The starting design is a helical minibinder of 70 residues, set against a PIN toxin from Adlercreutzia.

Target sequence: MIVLDANAAVAMAQGGEAGQALRMLVGNGEAIIAPRCFVTEMGNVAWKYIRIGGLSEEEGIELFQNALDLIDGYADDESLLLEALHEAARNNHPVYDMLYLVLARRNAATLFTFDKKLRAICEANGVNCLGAASL

Starting binder sequence: HNRYYDRLSPRGRRALESMLRMYASGRVDLNLFFRLADDNPDFAAQFRARHGMSEEELEYFVAALRAFVQ

Predicted starting complex, target first:
Amino acid sequence: MIVLDANAAVAMAQGGEAGQALRMLVGNGEAIIAPRCFVTEMGNVAWKYIRIGGLSEEEGIELFQNALDLIDGYADDESLLLEALHEAARNNHPVYDMLYLVLARRNAATLFTFDKKLRAICEANGVNCLGAASL
Amino acid sequence: HNRYYDRLSPRGRRALESMLRMYASGRVDLNLFFRLADDNPDFAAQFRARHGMSEEELEYFVAALRAFVQ
């Protein structure tokens, strides 16, 4: 089982070198899950690609849809939220990132993210976390 | 089947088949994989950890991939 954050999902959807490296680590055959907030985060990431990244609106919508298509299932943020708030206080880190950590821990899943700080927190808390390659 | 493939664990063989499917569908470039495995120790360590490979098994994995694409 795999948990995937929005920036990792967009990289995999675009197929640049960082995204291909993630595809190689992720592999095939495992379910990919995310907290529901992933959908909103993906909208914001796709908008940045339109604003800064040179994509047309049509291309940005396609990127958004392709990234959402990677996700097999969502967890309701409300079910994760109190544990995520506890972890945010404990680790001094935003609650939105802790939703991913909590979801991964509950499912014995590997979290894939480019965020090196989130990876360090995962390691300190016994959560498998990959994807921050020094490319 | 090649000699390097026969040396892989069942888990390593599943990882190889996954890589070949991604290559065949155009989702990965195997030359990029070879460069990362050879030249990026952080990637190589993460790849081994993700797929449960020793350093020796990764060597056979790389060799098996090279043999499949020749």
């Amino acid at each position: 089982m795999i948990v995937l954050d929005a920036n990792a999902a967009v990289a995999m959807a675009q197929g640049g070198e960082a995204g291909q490296a993630l595809r190689m680590l992720v592999g095939n055959g495992e379910a990919i899950i995310a907290p529901r907030c992933f959908v909103t985060e993906m909208g914001n990431v796709a908008w940045k690609y339109i604003r800064i990244g040179g994509l047309s609106e049509e291309e940005g919508i396609e990127l958004f849809q392709n990234a959402l298509d990677l996700i097999d299932g969502y967890a309701d943020d409300e079910s994760l939220l109190l544990e995520a708030l506890h972890e945010a206080a404990r680790n001094n880190h935003p609650v939105y990132d802790m939703l991913y950590l909590v979801l991964a821990r509950r499912n014995a899943a590997t979290l894939f993210t480019f965020d090196k700080k989130l990876r360090a927190i995962c390691e300190a808390n016994g959560v498998n976390c990959l994807g921050a390659a020094s490319l | 089947h090649n000699r390097y493939y026969d040396r892989l664990s069942p888990r390593g063989r599943r990882a190889l088949e996954s890589m070949l499917r991604m290559y065949a569908s155009g989702r990965v470039d195997l030359n990029l994989f070879f460069r990362l495995a050879d030249d990026n120790p952080d990637f190589a360590a993460q790849f081994r950890a993700r797929h449960g490979m020793s350093e020796e098994e990764l060597e056979y994995f790389v060799a098996a991939l090279r043999a499949f694409v020749q």

The binder's second, third and fourth helices gather around a target helix. Binder Met19, Val28, Leu32, Phe33, Phe43 and Phe47 surround target Met24, and the last two also reach Leu25. Toward the edges, binder Arg35 forms a salt bridge with target Glu17, and binder Arg50 with target Glu30. All structures and outcomes here are computed by structure prediction, not measured.

Q: Imagine the starting design with R27K. How would its affinity compare?

A: Higher predicted affinity. In this binder loop, both arginine and lysine lie against target Arg23. Lysine even brings its positive charge close to that residue, so the contacts do not explain the gain. R27K is carried forward into the running best.

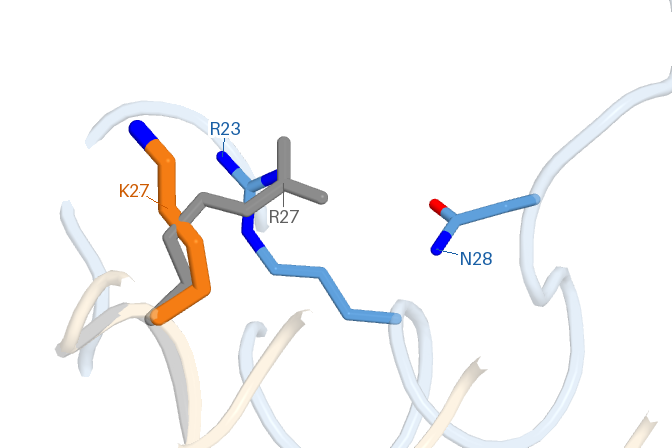
R27K near target Arg23 and Asn28, with the old side chain gray, the new one orange and target residues blue. Dashes in these pictures mark polar contacts in a single prediction; the discussion ignores those that don't recur across predictions.

Q: Is F43I+Q46N a gain or a loss for binding?

A: A large predicted loss. On the binder's fourth helix, Phe43 covers target Ala21, Met24 and Leu25, while Gln46 touches Leu25 and Leu130 and hydrogen-bonds to the Gly131 backbone. The variant cannot be placed reliably. Shorter side chains may leave this patch poorly covered, but neither replacement is tested alone.

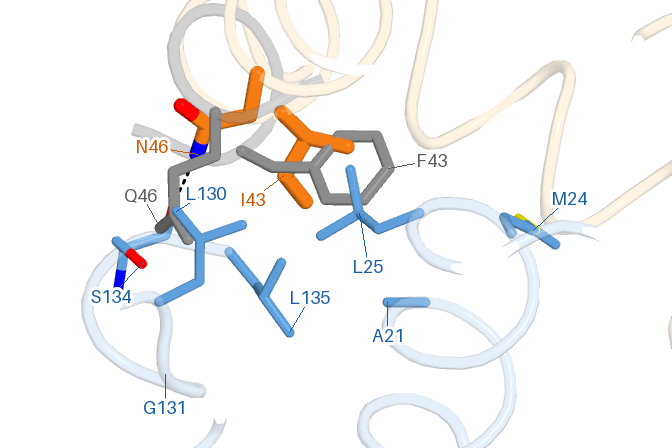
F43I+Q46N with target Ala21, Met24, Leu25, Leu130 and Gly131.

Q: Which binds more tightly, F33L+R35M or the running best?

A: The running best, by a wide predicted margin. In the third helix, binder Phe33 rests against target Met24 and binder Arg35 pairs with Glu17. Leucine offers less surface, and methionine cannot form a salt bridge. Either could be responsible, and the variant's position on the target is uncertain.

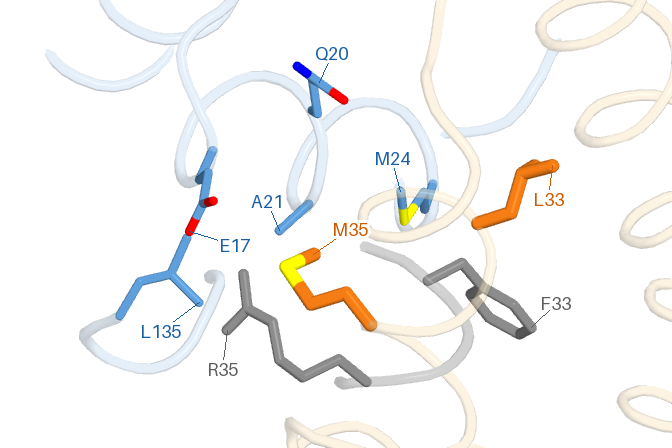
F33L+R35M laid onto the earlier design's pose, near target Glu17 and Met24.

Q: How does R50E rate as a modification?

A: Most likely very harmful to predicted binding. Binder Arg50, in the fourth helix, hydrogen-bonds to the backbone of target Leu25 and Val26, leans on Leu25, Phe112 and Leu130, and pairs with Glu30. Glutamate keeps only the Leu130 contact and sets a negative charge beside Glu30, probably turning attraction into repulsion. Binder Gln46 also loses its hold on target Gly131.

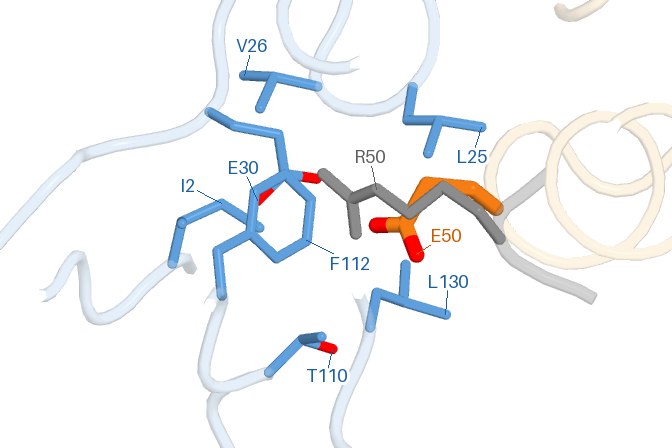
R50E among target Leu25, Val26, Glu30, Phe112 and Leu130.

Q: What is the effect of S18R+Q46A on binding?

A: Positive, as modelled. Binder Ser18, in the second helix, hydrogen-bonds to target Asn28. Arginine reaches further, bonding to the backbone of Arg23 and Val26 while lying along Val26 and Asn28. Binder Ala46 retains only the contact with target Leu25.

Nearby, binder Arg14 now meets target Asn28, and binder Arg50 trades its Val26 bond and Phe112 contact for a hydrogen bond to Thr110. The new backbone bonds are a plausible source of the gain, though this step cannot separate the replacements. Both join R27K in the running best.

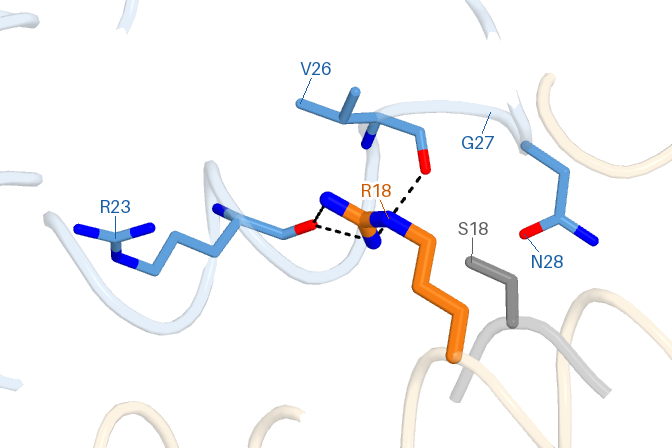
S18R beside target Arg23, Val26, Gly27 and Asn28.

Q: Suppose the running best carries R50Y. How would its affinity compare?

A: Much lower predicted affinity. Tyrosine sits against target Leu25, Phe112 and Leu130, but the Glu30 salt bridge and the hydrogen bonds to Thr110 and the Leu25 backbone vanish. Together with the glutamate result, this suggests that the site needs arginine's charge and hydrogen-bond donors as well as its bulk.

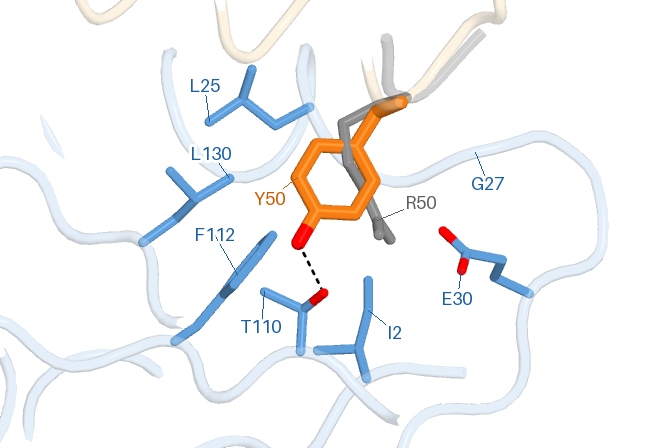
R50Y with target Leu25, Glu30, Thr110, Phe112 and Leu130.

Q: Would you call R14A+R50Y a gain or a loss?

A: A heavy loss in the prediction. Binder Ala14, in the second helix, only grazes target Asn28, which arginine rests against. Binder Tyr50 contacts just Leu25 and again lacks the polar links. R50Y is very costly alone, so little can be concluded about R14A.

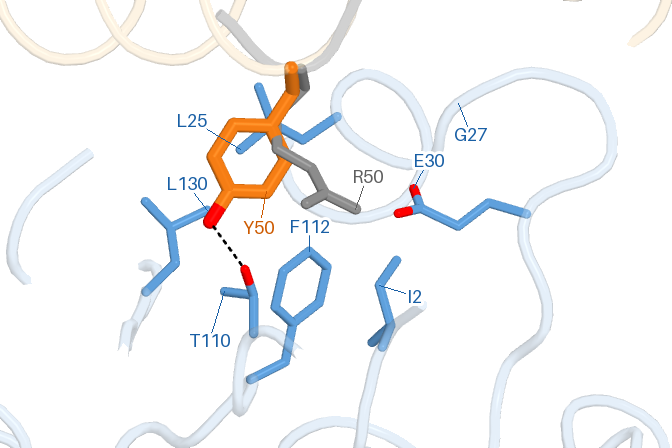
R50Y near target Leu25, Glu30, Thr110 and Leu130.

Q: Compare R7K with the running best: which binds more tightly?

A: Neither; they look equivalent in the model. This first-helix position makes no lasting target contact with either side chain. Binder Arg14 slips away from target Asn28 without evident cost.

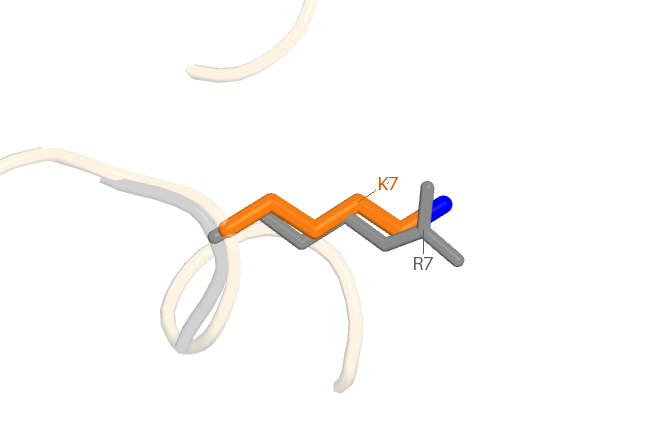
R7K, with no target residue close enough to be drawn.

Q: How would you rate D42K+F61A?

A: Most likely neutral for predicted binding. Binder Lys42, in the fourth helix, gains a contact with target Leu135 that aspartate lacks, while Arg14 again leaves Asn28. Position 61, in the fifth helix, stays off the interface. These peripheral shifts seem to count for little.

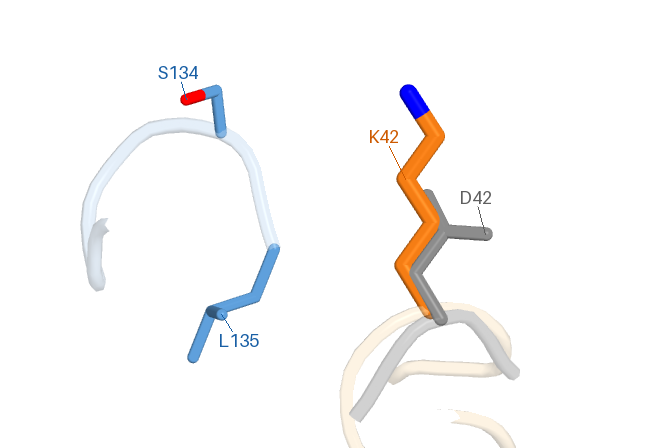
D42K beside target Ser134 and Leu135.

Q: What does R3P do to binding?

A: Neutral, by prediction. Neither arginine nor proline engages the target here. Proline can disrupt a helix, but is often tolerated this near its start.

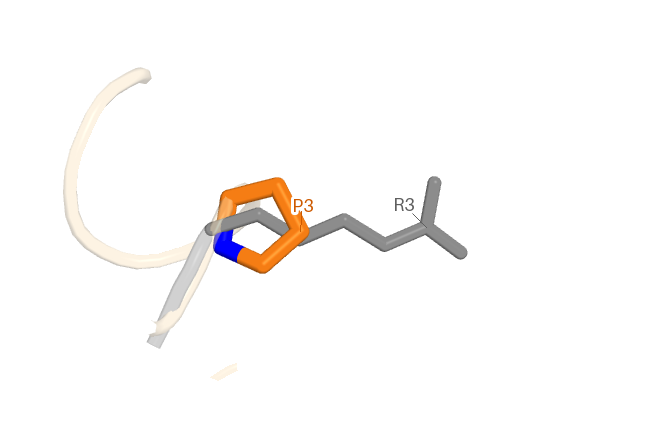
R3P, with no target residue near enough to show.

Q: Picture a version differing only by R18Q. How would its affinity compare?

A: Far lower computed affinity. Binder Gln18 merely brushes target Gly27 and Asn28, giving up arginine's bonds to the Arg23 and Val26 backbone. Binder Arg14 loses Asn28, and Arg50 loses Thr110. Serine and arginine each find hydrogen-bond partners here, whereas glutamine finds none, which may explain the drop.

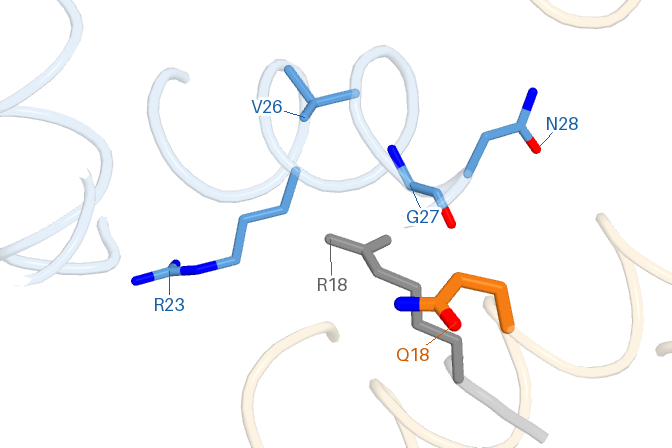
R18Q near target Arg23, Val26, Gly27 and Asn28.

Q: Does D39N+F43H amount to a gain or a loss?

A: A large modelled loss, with no dependable placement of the binder. Binder Asp39, in the third helix, has no stable target contact, whereas Phe43 covers Ala21, Met24 and Leu25. A smaller, more polar ring on that hydrophobic patch is the likelier cause, although it is not isolated.

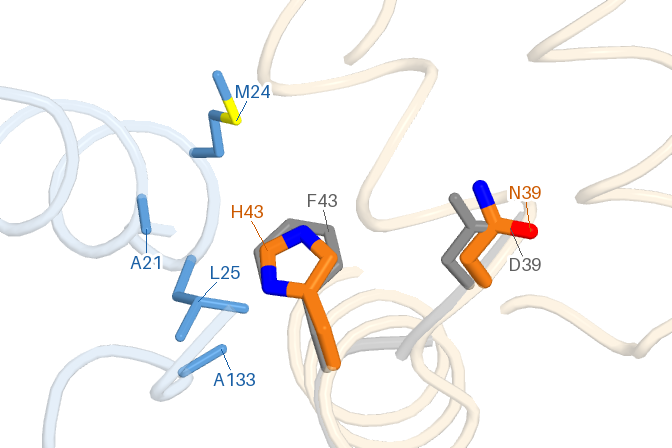
D39N+F43H laid onto the earlier design's pose, near target Ala21, Met24 and Leu25.

Q: Between A64M and the running best, which is the tighter binder?

A: Neither, as predicted. This fifth-helix position stays clear of the target with both side chains. Binder Phe43 picks up a contact with target Leu135, to no apparent benefit.

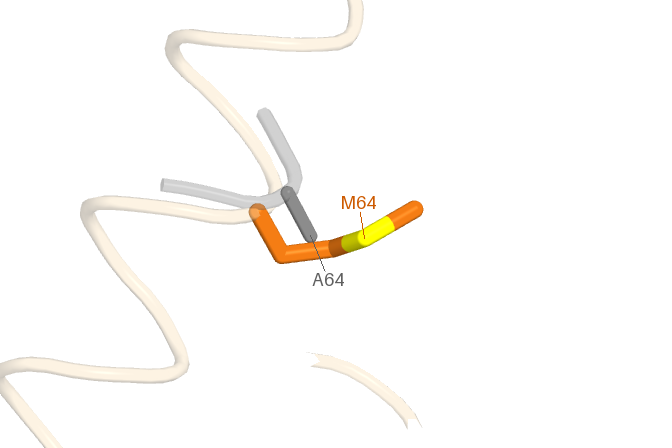
A64M, with no target residue within drawing range.

Q: How does A15N rate?

A: Most likely neutral in the model. In the binder's second helix, alanine and asparagine both just skim target Asn28, and the added amide gains no hydrogen bond to it. The neighbouring Arg14 loses its Asn28 contact.

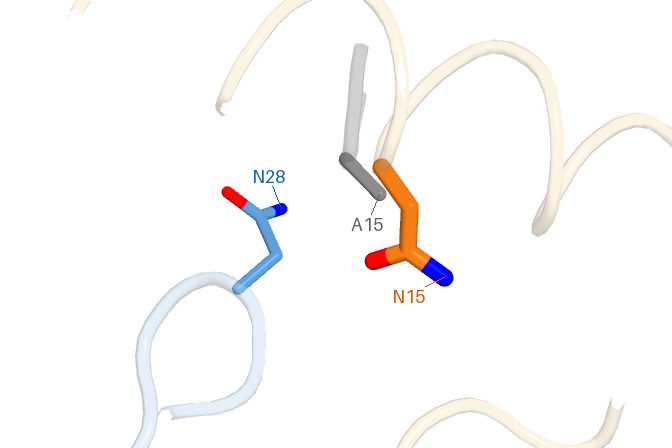
A15N beside target Asn28.

Q: What effect does H51K have on binding?

A: Neutral, as computed. Binder His51, in the fourth helix, hydrogen-bonds to the backbone of target Met24. Lysine keeps that link and adds one to the Val26 backbone. Either donor seems to serve, and an extra bond need not bring a gain.

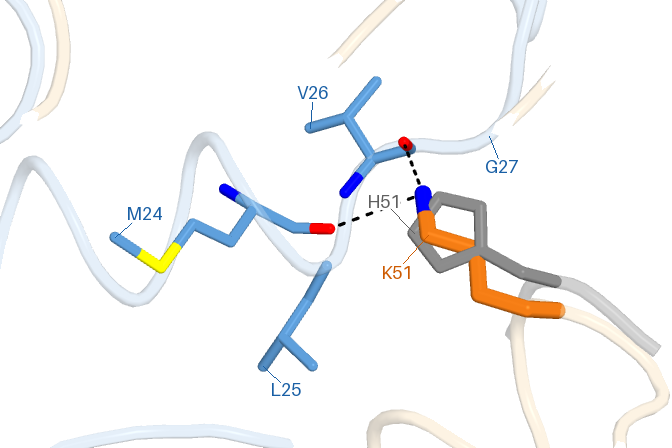
H51K with target Met24, Leu25, Val26 and Gly27.

Q: Imagine the running best with N40D. How would its affinity compare?

A: Comparable predicted affinity. This binder loop residue only grazes target Ser134 and Leu135 in either form, so the added charge probably has little to act on. Binder Arg14 again lets go of target Asn28.

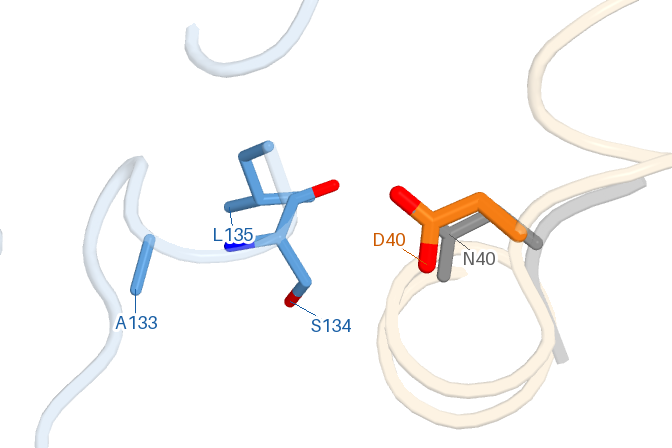
N40D near target Ala133, Ser134 and Leu135.

Q: Is R14Q+F43Y a gain or a loss?

A: A predicted loss. Binder Gln14 has no lasting hold on target Asn28. Binder Tyr43 keeps Ala21 and Leu25, reaches Leu135 and hydrogen-bonds to the Ala21 backbone, but gives up Met24. Since the Asn28 contact also disappears in neutral steps, losing Met24 is the likelier explanation, though the replacements are not separated.

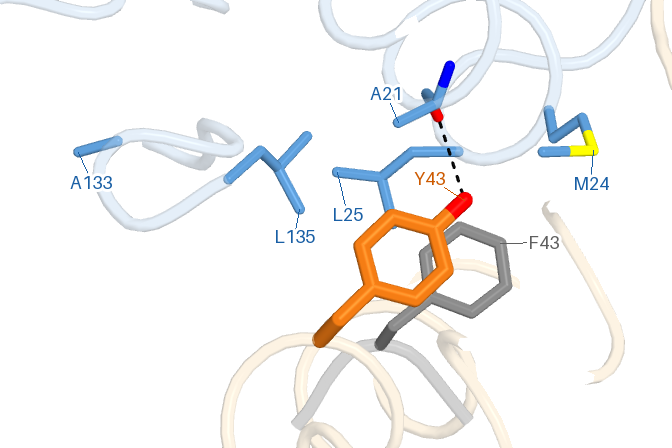
F43Y among target Ala21, Met24, Leu25 and Leu135.

The best design overall carries S18R+R27K+Q46A. It has a confidently modelled interface and is predicted to bind far better than the start.

Final binder sequence: HNRYYDRLSPRGRRALERMLRMYASGKVDLNLFFRLADDNPDFAAAFRARHGMSEEELEYFVAALRAFVQ

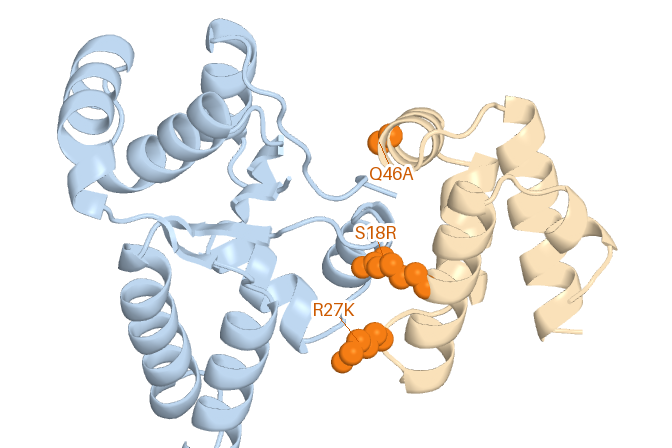
The final complex, with the target pale blue, the binder pale orange and the side chains that differ from the start as orange spheres.

The predictions favor hydrophobic cover over target Ala21, Met24 and Leu25, supplied by binder Met19, Val28, Leu32, Phe33, Leu36, Phe43 and Phe47. Phenylalanine is the safest choice at 43, as every pair of replacements involving it fares worse. Phe33 and the Arg35 salt bridge to target Glu17 are also best kept, although they are only tested together.

Around that patch, the predictions favor long, positive hydrogen-bond donors: Arg18 for the target backbone at Arg23 and Val26, and Arg50 for Glu30, Thr110 and the Leu25 backbone. Lysine is preferred to arginine at 27, alanine suffices at 46 alongside Arg18, and histidine or lysine serves at 51. The replacements tried at 3, 7, 15, 40, 42, 61 and 64 make little difference. The clearest things to avoid are glutamine at 18 and glutamate or tyrosine at 50.